# Fitting an antibody to an acidic, partly greasy surface

How does a binder grip a surface where carboxylates lie beside exposed hydrocarbon? Acidic side chains give up water reluctantly unless offered a positive charge or a hydrogen bond, while nonpolar ones call for close-fitting cover. This is the problem posed by a largely helical site on a halobacterial output domain-containing protein from Haloferacales.

The target sequence, possibly one domain of that protein, is: MKTHTFDWKSGSEPSVAIVTAVADTVDKSPSLLPPLQQYIEVDSIDTLLLDSAENGRVIQLSFTYAKTDVTVTSDGYGVVEYGP

The starting design, an antibody Fv, is: VH: DVQLQESGPSLVKPSQTLSLTCSVTGDSDPRIDWSWIRKFPGNRLEYMGYVAYVGILKYNPSLKSRISITRDTSKNQYYLDLNSVTTEDTATYYCANRNGDYWGQGTLVTVSA VL: DIVLTQSPATLSVTPGNSVSLSCRASQSVYSRLHWYQQKSHESPRLLIKYASTLESGIPSRFSGSGSGTDFTLSINSVETEDFGMYFCQQSRQSPRTFGGGTKLEIK

Predicted starting complex, target first:
Amino acid sequence: MKTHTFDWKSGSEPSVAIVTAVADTVDKSPSLLPPLQQYIEVDSIDTLLLDSAENGRVIQLSFTYAKTDVTVTSDGYGVVEYGP
Amino acid sequence: DVQLQESGPSLVKPSQTLSLTCSVTGDSDPRIDWSWIRKFPGNRLEYMGYVAYVGILKYNPSLKSRISITRDTSKNQYYLDLNSVTTEDTATYYCANRNGDYWGQGTLVTVSA
Amino acid sequence: DIVLTQSPATLSVTPGNSVSLSCRASQSVYSRLHWYQQKSHESPRLLIKYASTLESGIPSRFSGSGSGTDFTLSINSVETEDFGMYFCQQSRQSPRTFGGGTKLEIK
């Protein structure tokens, strides 16, 4: 079991931070991961997280991507969990 | 210092594909997202789309059926293909990073018979 | 799409005077509104990011304010190099969109 925490507010859009964190967790280049846009509505997720962070709304999103479990929260952080 | 240069044809016939290259030189962070923007006659700007460094693509929905943005990271080059052009695609085309710090000089592309 | 409406379309000013340029969004963009300058035959230049943050290397006579739907770019004591086009751009929602621009010209 690998667990990787990441910050999605300090850089690019949340979706970019998610792919970066998953790539780091599974020790692969981002180019070797399945395209995130095939699994979730990337534009909608980015807008939702950024709006919620601006509004102070508390939300949490969880989904599976590239055999990892991803959780992101409107406080600007996320967690990637990988492996048995 | 980062420099961007657009290259490609200045004249394209209707129904053909417009293909442009953005070449990036200088000391650049590989974690930068690269975008294409165009300026129509009459000073209207349109954000066409971008490719994130991790491979995420975001296209303007008005262009989604016609646009392709790709890259070759080994050459530090980013590409725009716009299919089935009409005279309404005549514009100056820019490449830029997503946050707008770096812009190419722009290249005028005219679509006419 | 989020529509950005800039006013006035043209603003004539004598150098040394101060001006304000308006950008109104069709729906809230929070603070994700940016300002660009474009002079004749040049590429756009980022001036203000996130409504009010001055980009590195931009003179302090430029400032931005606003949030939600109403935004203002202010130029204190306009200089001759400031004449040109000014665009606002939102990054709250895809597709990113630009305003129609304000032309700042010498009176």

All structures and binding outcomes here are computed, and none is measured. H: and L: mark the antibody's heavy and light chains, each numbered sequentially, and residues without a prefix belong to the target.

At the start, CDR-H2 covers V16, V19, T20 and P30, with H:K58 reaching E13, D43 and D46. CDR-H3 meets the loop at S12, and the light chain contacts E13 and the stretch from L50 to N55. Each round tests a mutation against the baseline, the best design so far.

## H:Y53F

In CDR-H2, H:Y53 rests against V16 and hydrogen-bonds to T20. What happens when phenylalanine keeps the ring and drops the hydroxyl?

The mutant is predicted to bind worse. It has no reliable placement on the target, so its contacts cannot be read, but the missing bond to T20 is a plausible cause.

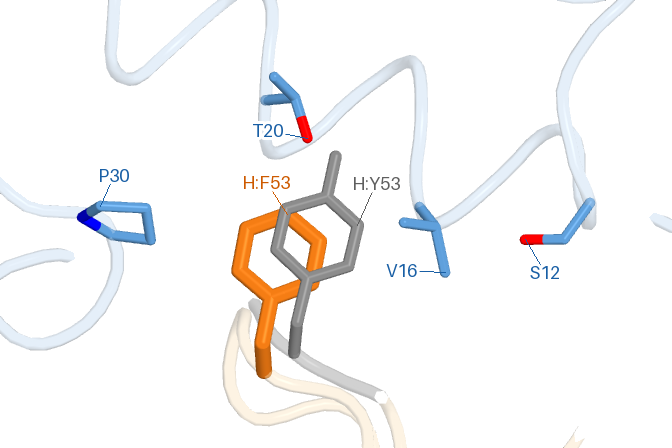
H:Y53F is shown near S12, V16, T20 and P30, with the old side chain gray, the new one orange and target residues blue. The close-ups each come from a single predicted structure, whose polar contacts are dashed; only those that persist from model to model count as bonds in the text.

## L:S31D

L:S31, in CDR-L1, only grazes E54. How does aspartate fare here?

The calculation disfavors it, and leaves the binding geometry uncertain. A carboxylate beside E54 could be repelled, and the larger side chain may also fit poorly.

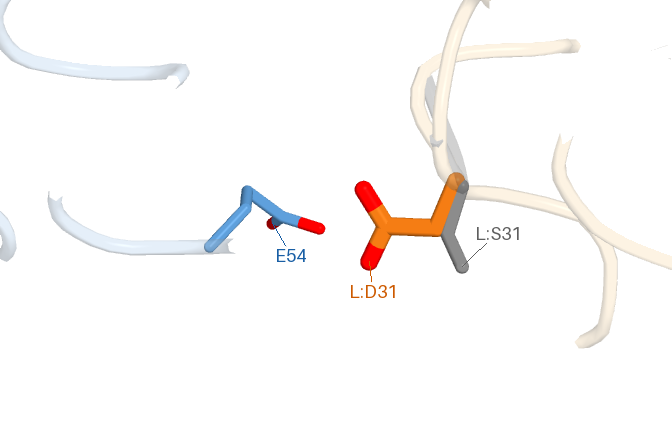
L:S31D is shown beside E54, with the variant laid onto the earlier design's pose.

## L:Y30L

Its neighbor L:Y30 lies against D51, E54 and N55, and hydrogen-bonds to N55. Can leucine do this job?

The mutation is expected to hurt binding, and no dependable pose emerges. Leucine has neither a flat ring nor a hydroxyl, and probably suits this polar stretch of helix less well.

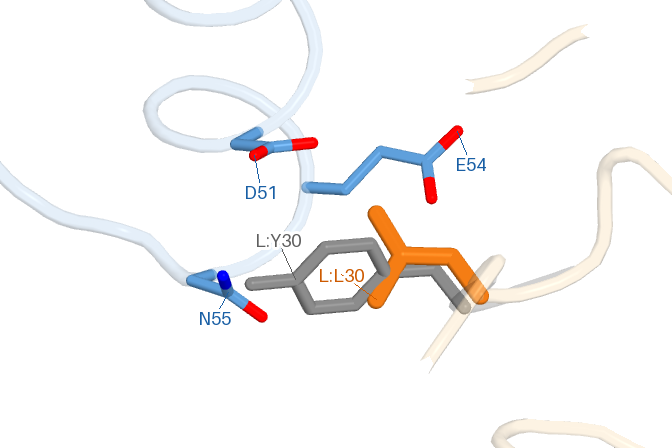
L:Y30L is shown with D51, E54 and N55.

## H:L57Y

Back in CDR-H2, H:L57 makes only a glancing contact with Q37. What does tyrosine do in its place?

It is predicted to improve binding, and H:L57Y enters the baseline. The new side chain settles against Q37, likely because a long, flat ring offers glutamine a surface that leucine does not.

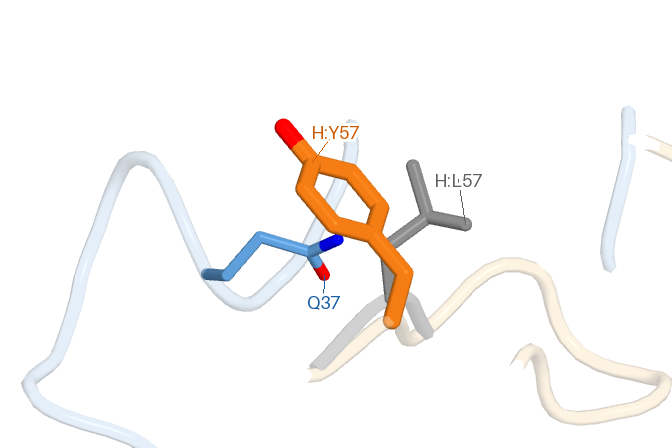
H:L57Y is shown with Q37.

## H:Y57R

H:Y57 now leans on Q37. On so acidic a target, how does arginine compare?

It is predicted to bind far worse. H:R57 hardly reaches Q37, while H:I56 loses V19 and L:S31 loses a side-chain hydrogen bond to E54 present in the baseline. The partner here is neutral, so a ring's shape seems to count for more than charge.

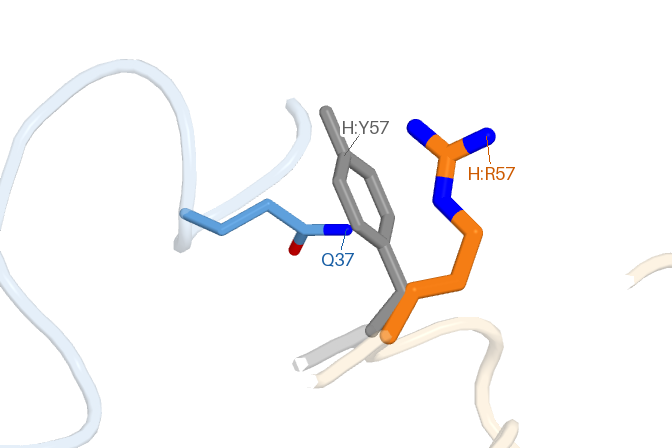
H:Y57R is shown with Q37.

## H:A52F

H:A52, also in CDR-H2, just brushes V16. What follows from putting phenylalanine there?

The change is computed to be strongly unfavorable. The ring does contact E13 and V16, and L:R92 gains a salt bridge to E54. However, H:Y57 leaves Q37, L:Y30 leaves D51, and a salt bridge from H:R98 to E13 breaks. The added bulk probably shifts the binder out of register.

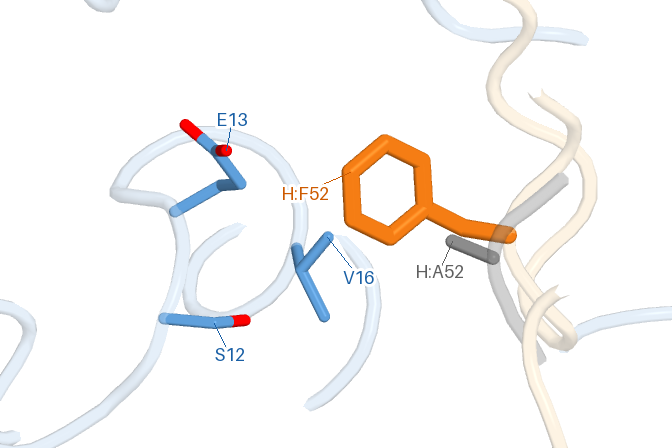
H:A52F is shown among S12, E13 and V16.

## L:S94T

In CDR-L3, L:S94 sits against D43. Does threonine's extra methyl group make a difference?

The mutant is predicted to bind better, so L:S94T joins H:L57Y in the baseline. L:T94 hydrogen-bonds to D43. Branching may hold the hydroxyl in a better orientation toward the carboxylate.

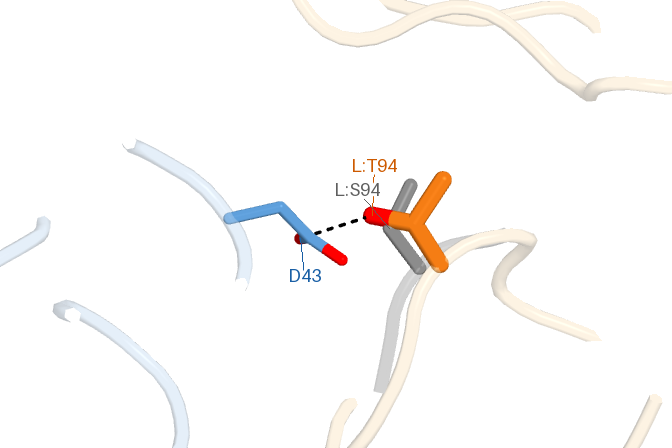
L:S94T is shown with D43.

## H:R98L

In the baseline, H:R98 of CDR-H3 hydrogen-bonds to S12 and lies along E13, forming a salt bridge with it. What if it becomes leucine?

Binding is predicted to be impaired. H:L98 scarcely meets either residue. New contacts appear, including H:I56 with L36, but H:Y53 shifts from V16 and T20 toward P30. This target loop seems to need a long side chain that donates hydrogen bonds.

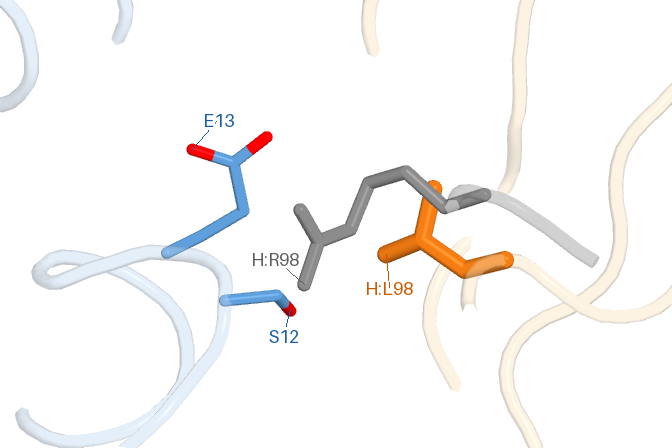
H:R98L is shown with S12 and E13.

## L:R32K

L:R32, in CDR-L1, now lies against L50 and D51 and forms salt bridges with D51 and E54. Is lysine, with the same charge, equivalent?

The calculation strongly disfavors it. L:K32 keeps only a faint contact with L50. Elsewhere, H:I56 picks up L36 and V42, but H:Y53 loses V16 and L:Y30 loses D51. Arginine's broad guanidinium can probably span neighboring carboxylates in a way that lysine's amine cannot.

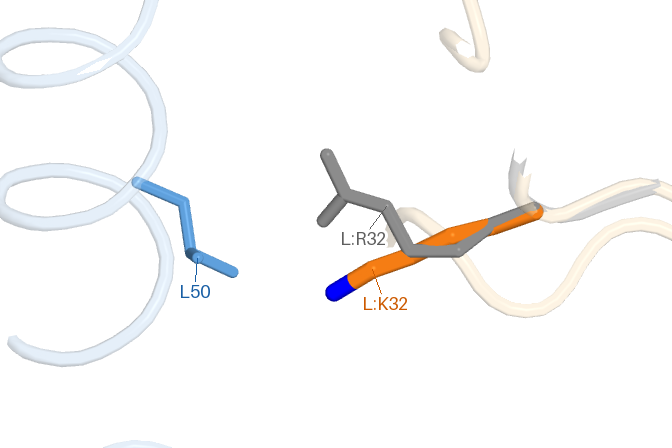
L:R32K is shown near L50, with the old binder laid onto the new pose.

## L:Y30R

L:Y30 still covers D51 and E54 and hydrogen-bonds to N55. How does arginine behave beside these acids?

It is expected to hurt binding badly. L:R30 touches E54 without forming a salt bridge, and the contacts with D51 and N55 vanish. Heavy-chain contacts rearrange too. Together with the leucine result, this suggests that the position depends on tyrosine's shape and hydroxyl.

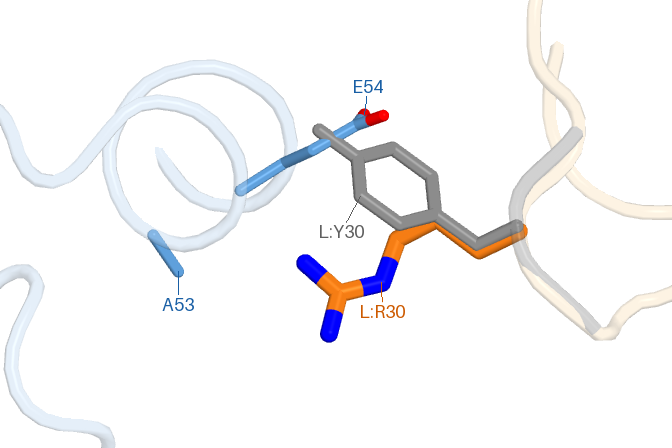
L:Y30R is shown near A53 and E54, with the old binder laid onto the new pose.

## L:R96S

L:R96, in CDR-L3, forms a salt bridge with E13, as do H:K58 and H:R98. What happens with serine in its place?

The mutant is predicted to bind much worse. L:S96 makes no lasting contact with the target. Although L:R92 gains a salt bridge to E54, L:Y30 loses D51 and L:S31 loses its bonds to E54. The arginine may supply useful charge or help position the light chain, and this mutation cannot separate those roles.

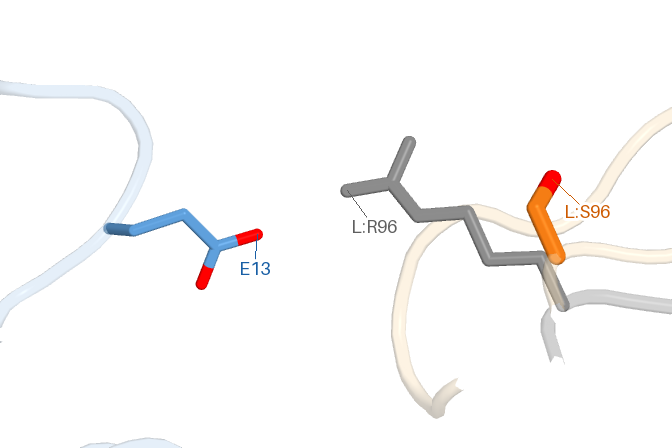
L:R96S is shown with E13.

## H:V54I

H:V54, in CDR-H2, nestles among V16, V19 and P30. How does this nonpolar patch respond to the extra carbon of isoleucine?

The mutation is computed to be highly unfavorable, and the complex has no trustworthy pose. Crowding of an already snug fit is plausible, though no contacts are available to confirm it.

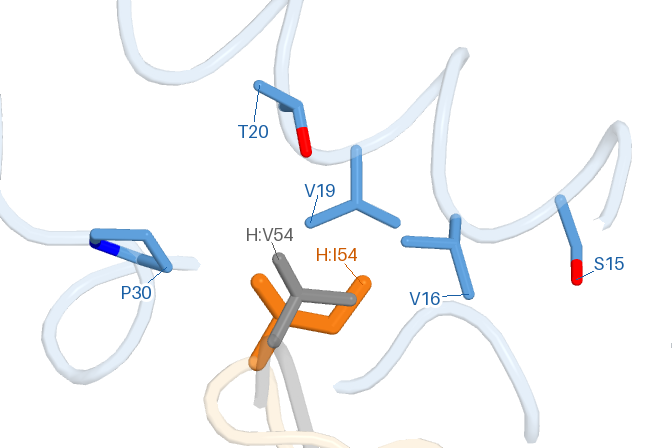
H:V54I is shown among S15, V16, V19, T20 and P30.

## H:Y53N

H:Y53 again touches V16 and bonds to T20. Can asparagine, polar but without a ring, stand in?

It is predicted to impair binding. H:N53 holds no stable contact with the target, probably because it is too short. Since phenylalanine is also disfavored, the position appears to use both the ring and the hydroxyl at its tip.

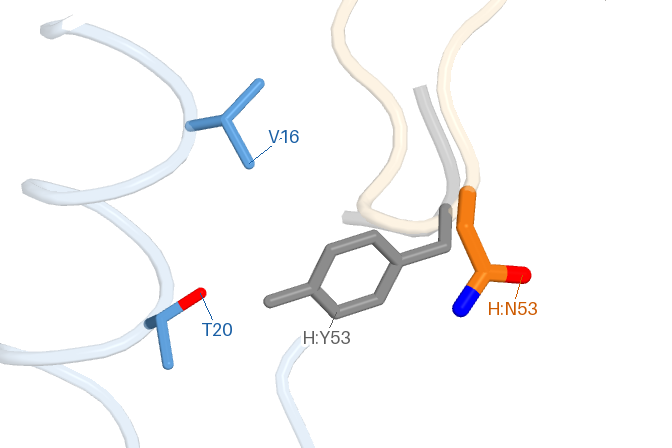
H:Y53N is shown with V16 and T20.

## H:I56N

H:I56, in CDR-H2, lies across S15, V16 and V19. What does asparagine do here?

Predicted binding is about the same, and the baseline keeps isoleucine. H:N56 trades the nonpolar contacts for a hydrogen bond to S15, which may compensate. Other contacts shift as well, including loss of the salt bridge between H:R98 and E13, with no clear net cost.

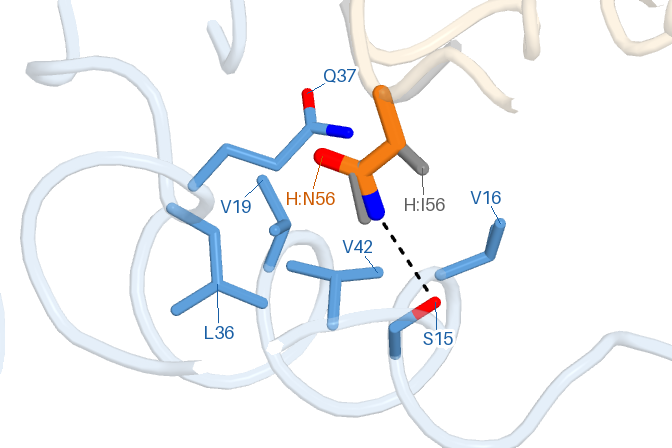
H:I56N is shown with S15, V16, V19, L36, Q37 and V42.

## L:S31N

L:S31 now hydrogen-bonds to E54 through both backbone and side chain. How does neutral asparagine compare?

The calculation disfavors it. L:N31 has no persistent target contact, L:Y30 loses D51, and H:Y53 loses V16 and T20. Charge alone cannot explain both this result and the one for aspartate, so serine's small size and hydroxyl probably matter.

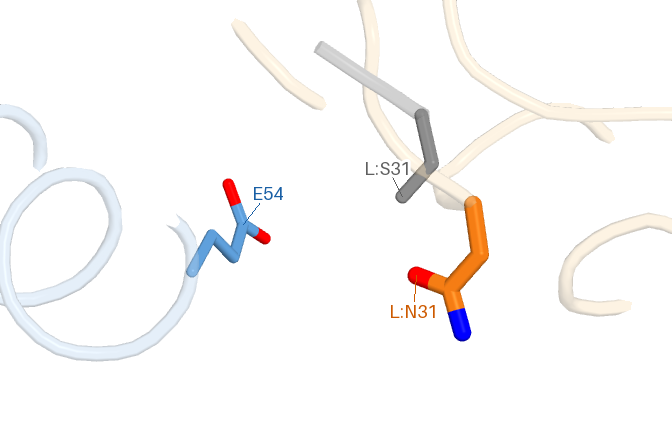
L:S31N is shown with E54.

## L:T94E

L:T94 donates a hydrogen bond to D43. What is the effect of glutamate?

Binding is predicted to be far worse, with no convincing arrangement of the complex. Replacing a compact donor with a longer, negative side chain likely sets up repulsion with D43.

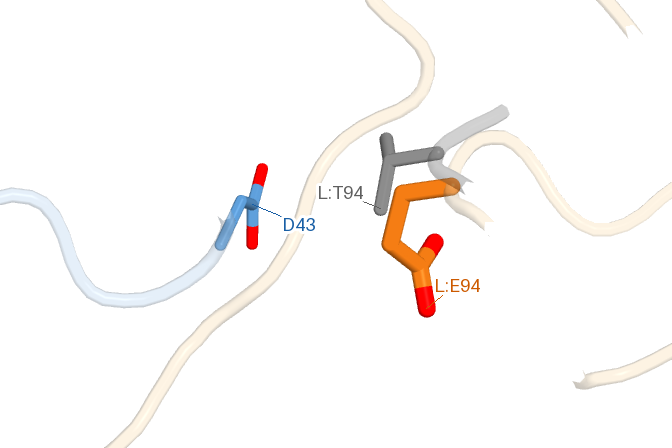
L:T94E is shown with D43.

## H:Y50Q

H:Y50, in CDR-H2, hydrogen-bonds to E13 in the starting design but only skims it in the baseline. What does glutamine make of this position?

The mutation is expected to help binding, and it is carried forward. H:Q50 hydrogen-bonds to E13, H:R98 bonds to the backbone of G11, and L:Y30 regains close contact with N55. Yet H:R98 and L:R96 both lose their salt bridges to E13, and the acidic H:D33 comes near it. The flexible amide may reach E13 more comfortably than the ring, but these mixed changes do not fully explain the gain.

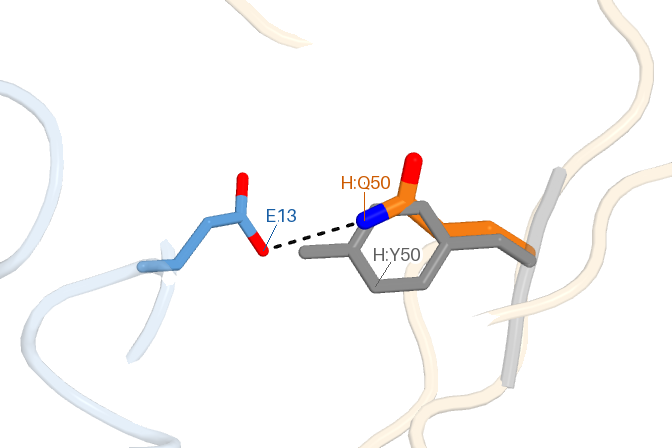
H:Y50Q is shown with E13.

## What this target wants from a binder

The best design carries H:Y50Q, H:L57Y and L:S94T. It is predicted to bind far better than the start, with moderate confidence in its modelled interface.

Its sequence is: VH: DVQLQESGPSLVKPSQTLSLTCSVTGDSDPRIDWSWIRKFPGNRLEYMGQVAYVGIYKYNPSLKSRISITRDTSKNQYYLDLNSVTTEDTATYYCANRNGDYWGQGTLVTVSA VL: DIVLTQSPATLSVTPGNSVSLSCRASQSVYSRLHWYQQKSHESPRLLIKYASTLESGIPSRFSGSGSGTDFTLSINSVETEDFGMYFCQQSRQTPRTFGGGTKLEIK

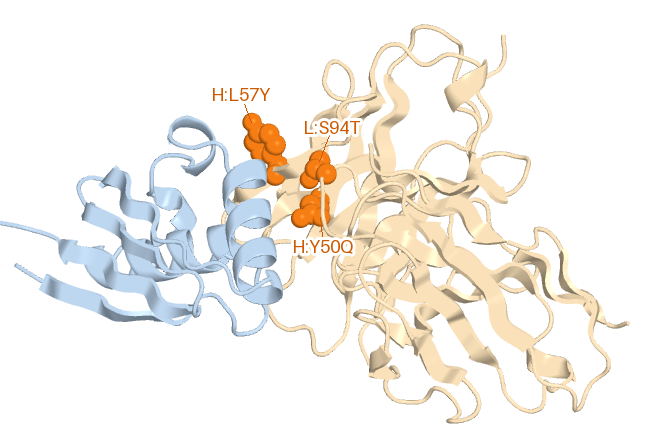
The final complex is shown with the target pale blue, the binder pale orange and side chains that differ from the start as orange spheres.

Over the nonpolar patch, the predictions favor a close fit from CDR-H2: a small residue at H:52, tyrosine at H:53 for V16 and T20, and valine at H:54 among V16, V19 and P30. Tyrosine at H:57 suits Q37, while H:56 accepts either isoleucine or asparagine.

Toward the acids, they favor well-placed hydrogen-bond donors: H:Q50 for E13, L:T94 for D43, L:S31 for E54, and L:Y30 lying along the helix to reach N55. Arginine is preferred at L:32, spanning D51 and E54, and at H:98 beside the G11 to E13 loop. It is also preferred to serine at L:96, although the final model lacks that salt bridge. H:K58 pairs with E13, D43 and D46, and L:R92 with D51, but neither is tested by mutation.

The predictions argue against acidic residues facing D43 or E54, extra bulk at H:52 or H:54, and lysine at L:32. They also argue against trading the tyrosines at H:57 or L:30 for arginine: even on this acidic surface, positive charge appears useful only where the side chain's shape fits.